# Fitting a minibinder to a helix and a strand edge

The site on this CMP/dCMP-type deaminase domain-containing protein, from Fungi incertae sedis, poses a mixed chemical problem. A helix displays greasy side chains among charged ones, while a neighboring strand offers backbone hydrogen bonds. A binder has to accommodate all three.

Target sequence: MATSNPESLEDAIFLKKAIEQANLSIPVDTAYCVGAVLVKNGVVLSEGYSRELPGNTHAEECCLLKLSDLGEAHGAVMYTTMEPCSLRLSGNKPCCERLIEAKIKRVVLGVLEPPKFVEDCTGAMQLEKNGIEVYHLKGFEEECLRPNSHVLKK

Starting minibinder, 87 residues: QERYAATFEHKGRYIILIADKKDELLAAYTGLTEEEYKEKIKGNKELSEEEAEKIIEAVKDYLDLFINYTGQSKKEAYSQMRAYKVQ

All structures and binding effects here are inferred by computation, not observed in experiments. Each round tests one binder replacement against the baseline, the best design so far.

## Round 1: Y62->D

Y62, on the binder's second helix, rests against target I13, K16 and K17 and hydrogen-bonds to target E20. With aspartate, the modelled interaction gets much weaker. No reliable pose emerges, perhaps because a short, charged group cannot replace the ring's nonpolar surface.

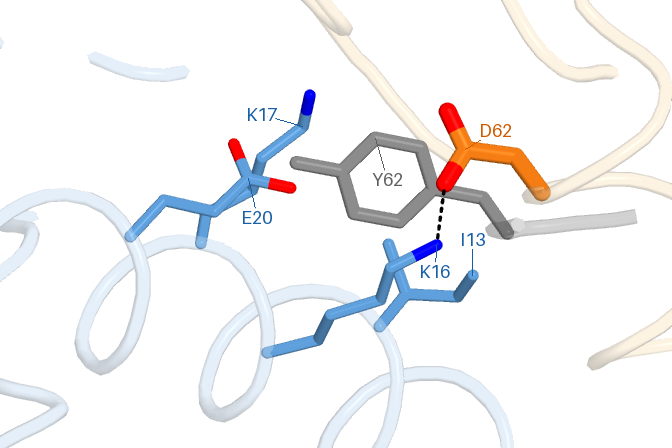
Y62->D, with the old side chain gray, the new one orange, and target I13, K16, K17 and E20 blue. Each close-up shows one of several predicted models, with close polar atoms joined by dashes; the text goes by what most predictions agree on, which may be fewer bonds.

## Round 2: A28->Q

A28, on the binder's third strand, touches target I13 and F14 and pairs backbones with target G42. The glutamine variant is far less likely to bind, by the model. Its placement is uncertain, but glutamine probably needs more room than exists here.

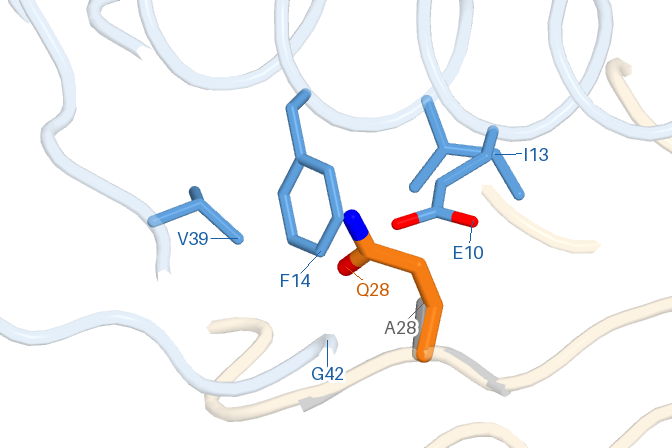
A28->Q, overlaid on the earlier pose, near target I13, F14 and G42.

## Round 3: L25->Q

The binder's loop residue L25 lies against target F14 and K17, and its backbone hydrogen-bonds to that lysine. Glutamine makes the modelled interaction much weaker. The complex has no dependable arrangement, suggesting that this patch needs a nonpolar partner.

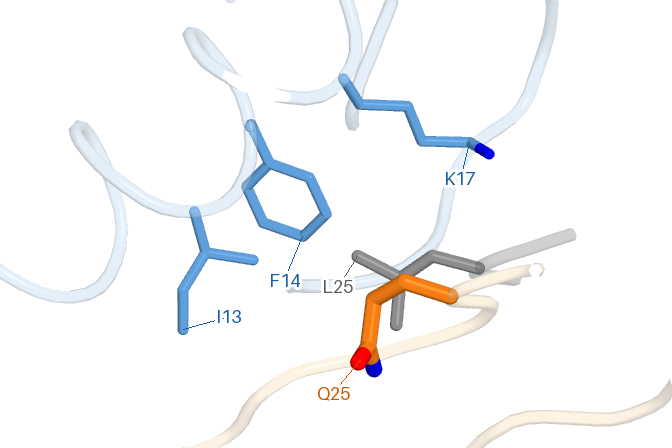
L25->Q beside target I13, F14 and K17.

## Round 4: E24->N

In the same binder loop, E24 forms a salt bridge with target K17 but sits near the negative target E47. The modelled interaction gets stronger with asparagine, which joins the baseline.

N24 makes no lasting target contact, so relief from repulsion may outweigh the lost bridge. Elsewhere, binder D61 approaches the like-charged target E20, and binder Y69 loses its hydrogen bond to the backbone of target N5.

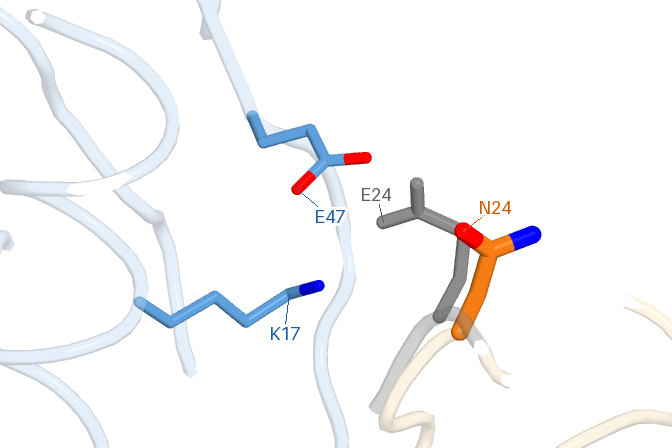
E24->N with target K17 and E47.

## Round 5: Y62->E

Glutamate now replaces the binder tyrosine that spans target I13, K16, K17 and E20. By the model, this design is less likely to bind. E62 touches target I13 and forms a salt bridge with target K17, but binder L25 loses its hydrogen bond and binder A28 loses target I13. The charge pair apparently cannot compensate for the ring.

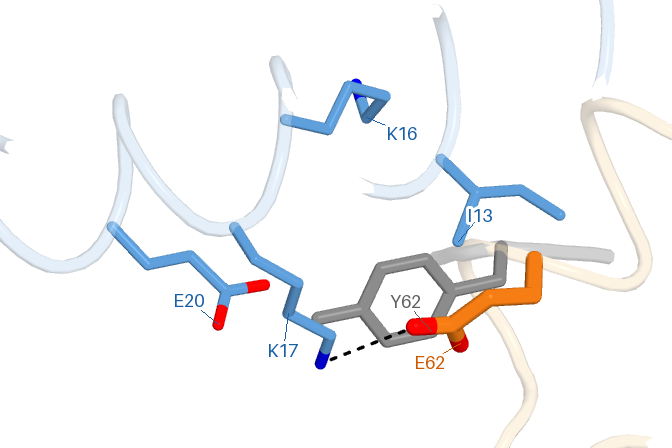
Y62->E among target I13, K16, K17 and E20.

## Round 6: L25->D

Aspartate takes the place of binder L25, which leans on target F14 and K17. Binding becomes far less likely, by the model. As with glutamine, no convincing pose results, plausibly because a polar group gives up water and gains little beside a phenyl ring.

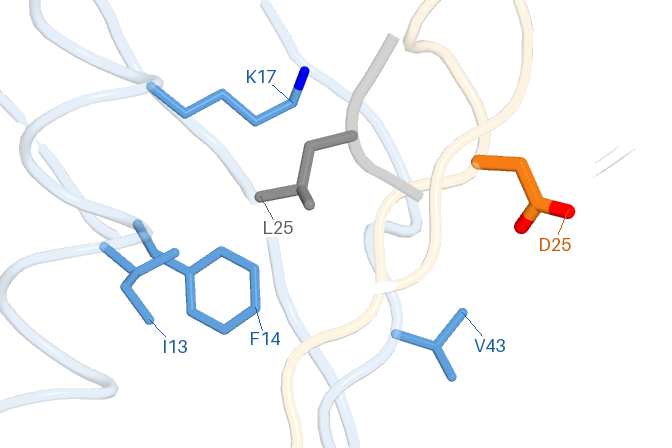
L25->D, overlaid on the earlier pose, near target F14 and K17.

## Round 7: A28->S

Serine adds a hydroxyl to binder A28, next to target I13 and F14. The modelled interaction gets weaker. S28 keeps target F14 and the backbone pairing but loses target I13, while binder Y69 picks up target T3. A hydroxyl probably suits this greasy spot poorly.

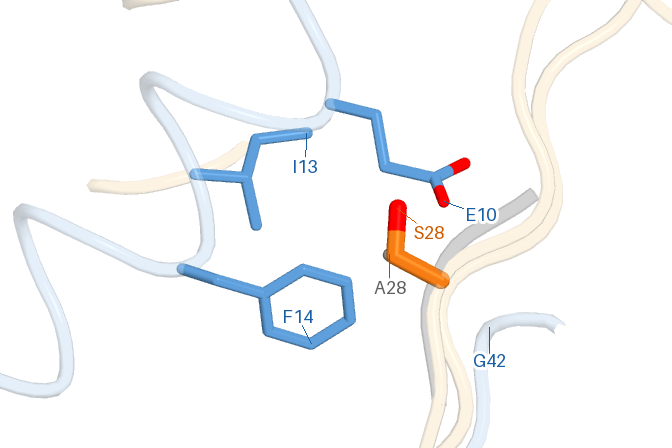
A28->S near target E10, I13, F14 and G42.

## Round 8: T30->L

In the baseline, T30 on the binder's third strand touches and hydrogen-bonds to target E10. Leucine leaves the modelled interaction about the same. It contacts target L9, E10 and I13, while binder A28 loses target I13, so gains and losses may cancel. Threonine stays.

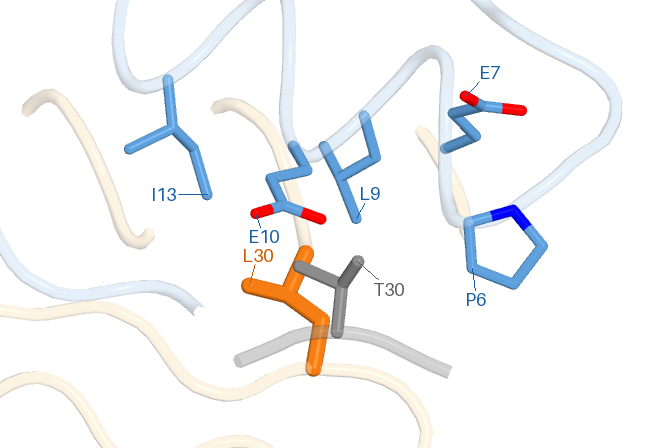
T30->L alongside target L9, E10 and I13.

## Round 9: Y62->F

This replacement removes the hydroxyl through which binder Y62 bonds to target E20. The variant is about as likely to bind, by the model, and tyrosine is retained. F62 settles against target L9 and I13, suggesting that the ring matters more than the hydrogen bond.

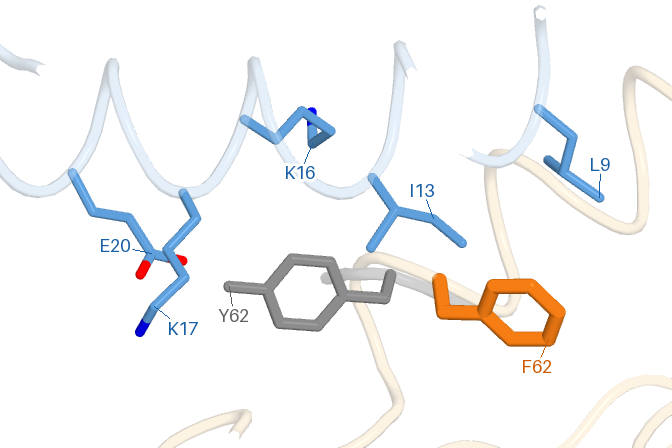
Y62->F with target L9, I13, K16, K17 and E20.

## Round 10: D61->E

D61, on the binder's second helix, touches target K16 and lies near target E20. Lengthening it to glutamate leaves the modelled interaction essentially unchanged, so the baseline stands. Both the contact and the like-charge pairing persist, which may explain the tie.

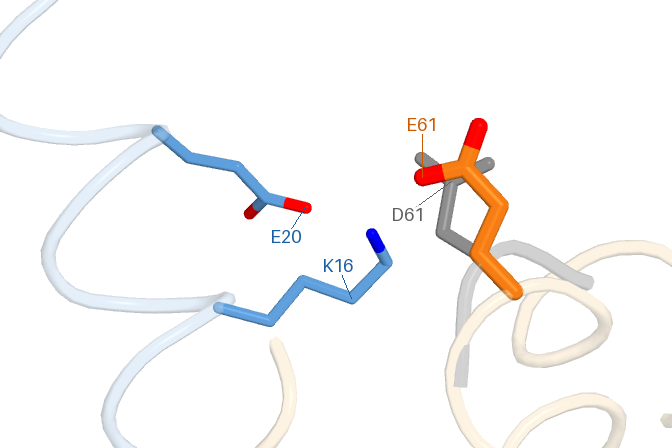
D61->E beside target K16 and E20.

## Round 11: A28->V

Valine adds nonpolar bulk where binder A28 meets target I13 and F14. The result is a weaker modelled interaction. Those contacts and the backbone pairing survive, so they do not explain the drop. A branched side chain may simply fit less comfortably.

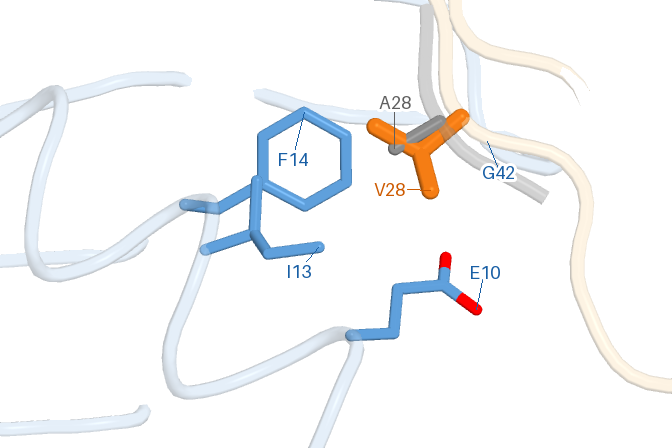
A28->V near target I13, F14 and G42.

## Round 12: L65->M

L65, on the binder's second helix, nestles among target A12, I13, K16 and F140. Methionine makes the design less likely to bind, by the model. It keeps those partners, but binder Y62 loses target K17 and binder D61 moves away from target E20. The longer, flexible chain may unsettle neighboring packing.

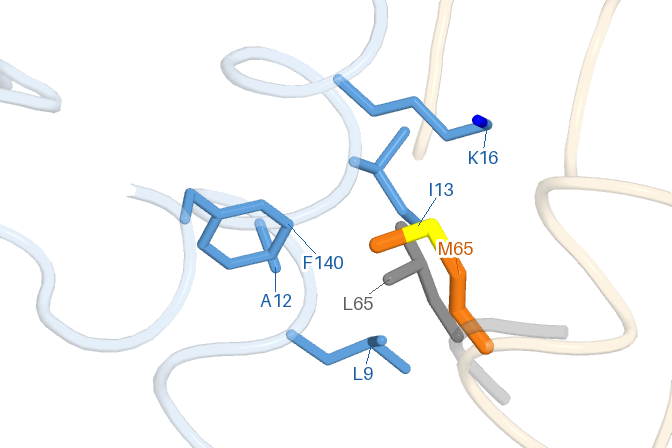
L65->M among target A12, I13, K16 and F140.

## Round 13: Y29->N

On the binder's third strand, Y29 covers target G42. With asparagine, the modelled interaction weakens. N29 only grazes target E10, N41 and G42, probably because it lacks the ring's broad surface.

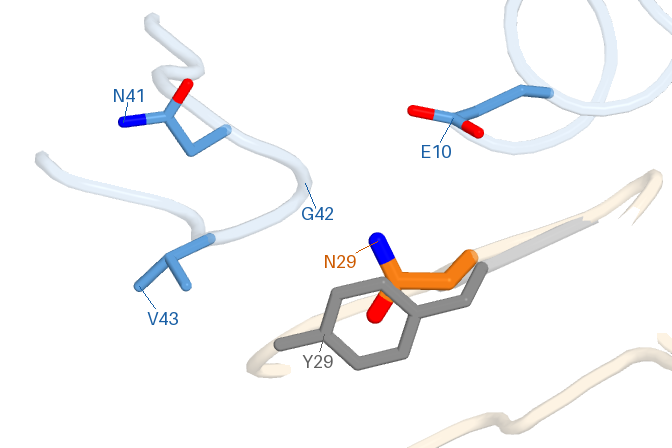
Y29->N near target E10, N41 and G42.

## Round 14: A27->Y

Binder A27, on the same strand, sits against target V43. Tyrosine leaves the design far less likely to bind, by the model. No trustworthy pose is found, and a likely cause is that the large ring obstructs strand pairing.

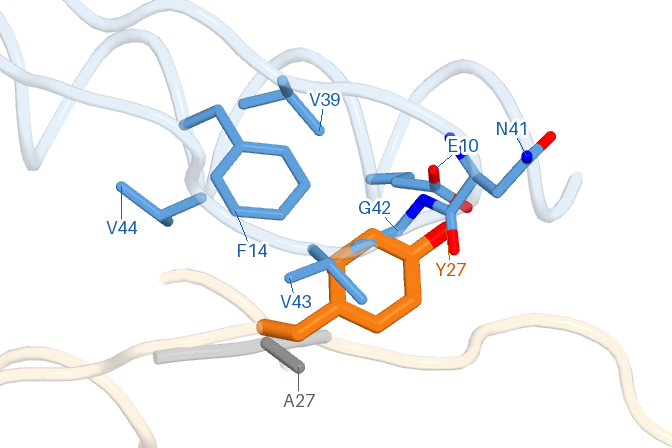
A27->Y, overlaid on the earlier pose, beside target G42, V43 and V44.

## Round 15: L65->I

Isoleucine shifts the branch point of binder L65, which contacts target A12, I13, K16 and F140. The modelled interaction holds roughly steady, and leucine remains. I65 loses only target F140, suggesting that a branched hydrophobe against the target helix is enough.

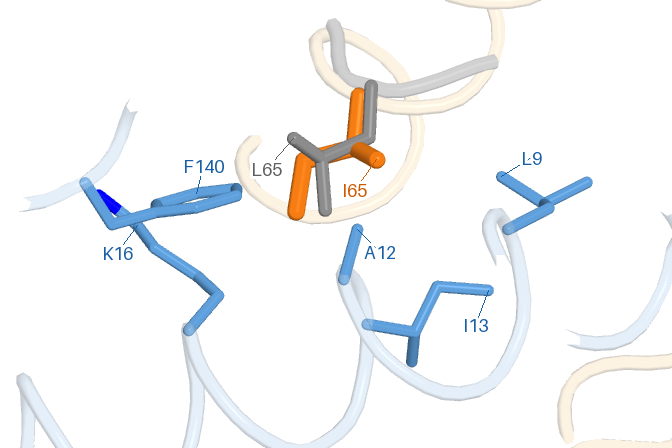
L65->I with target A12, I13, K16 and F140.

## Round 16: D23->G

The binder's loop residue D23 has no persistent contact with the target. Glycine makes the modelled interaction stronger and is carried forward. G23 has no stable partner either, so contacts offer no explanation. Greater backbone freedom or reduced negative charge might help.

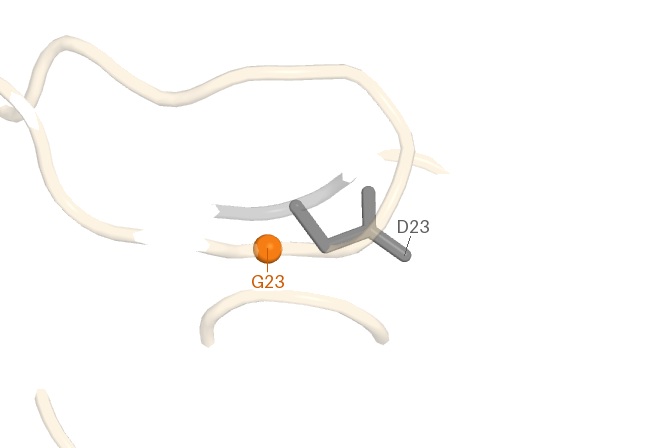
D23->G, with no target residue close enough to draw.

## Round 17: F66->A

F66, on the binder's second helix, presses against target L9 and I13. Trimmed to alanine, it gives a design more likely to bind, by the model, and this becomes the baseline. A66 keeps target L9, which binder I15 and T30 now also reach. Removing the ring may let that leucine settle closer.

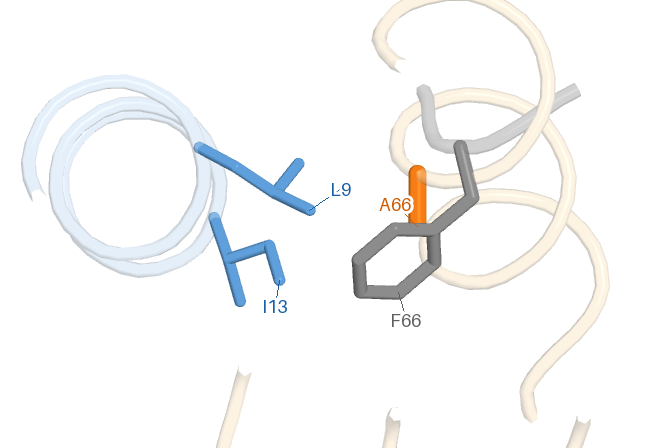
F66->A beside target L9 and I13.

## Round 18: L25->V

Valine shortens binder L25 where it meets target F14 and K17. Binding is about equally likely, by the model, so leucine is kept. V25 loses that packing but preserves the backbone hydrogen bond to target K17. Nonpolar character may count for more than reach here.

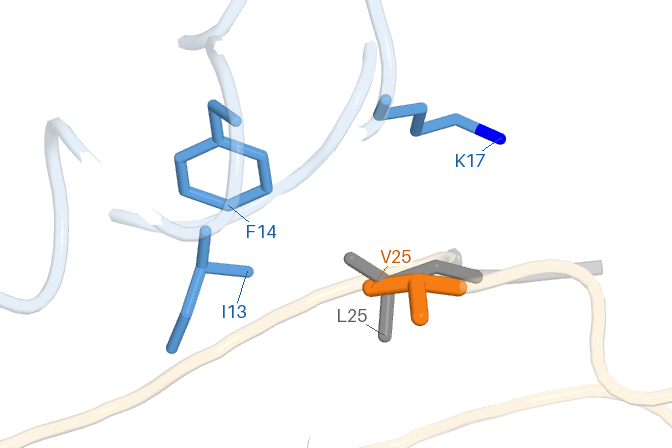
L25->V near target I13, F14 and K17.

## The resulting design

The best design in the series carries D23->G, E24->N and F66->A. Its modelled interaction is much stronger than the starting design's, and its interface is confidently predicted.

Final sequence: QERYAATFEHKGRYIILIADKKGNLLAAYTGLTEEEYKEKIKGNKELSEEEAEKIIEAVKDYLDLAINYTGQSKKEAYSQMRAYKVQ

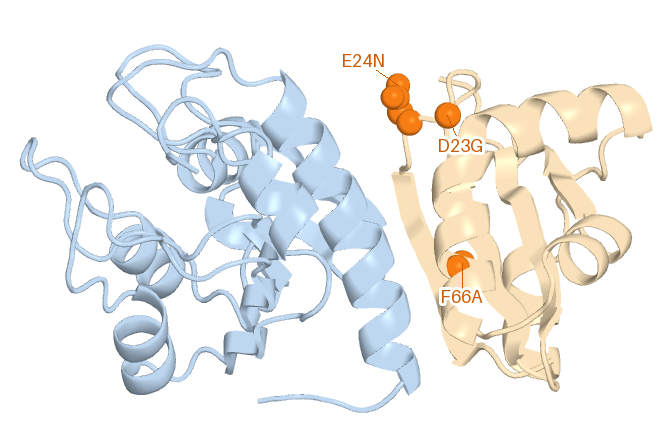
The whole final complex, with the target pale blue, the binder pale orange, and side chains that differ from the start as orange spheres.

## What this target wants from a binder

The predictions favor a binder strand whose L26 and A28 pair backbones with target V44 and G42. Alanine suits binder positions 27 and 28: tyrosine at the first fares worse, as do serine, valine and glutamine at the second. Binder position 29 prefers tyrosine's broad ring to asparagine.

Against the target helix, the predictions favor a nonpolar side chain at binder position 25, an aromatic ring at 62, leucine or isoleucine at 65, and a small alanine at 66. Together with binder A28, these cover target L9, A12, I13, F14, K16 and K17. Binder positions 30 and 61 each tolerate the one alternative tried.

In the binder loop, glycine at 23 and asparagine at 24 are preferred to the original acids, even at the cost of a salt bridge. The largest predicted penalties come from crowding the paired strand or putting polar and charged groups where nonpolar side chains cover the helix.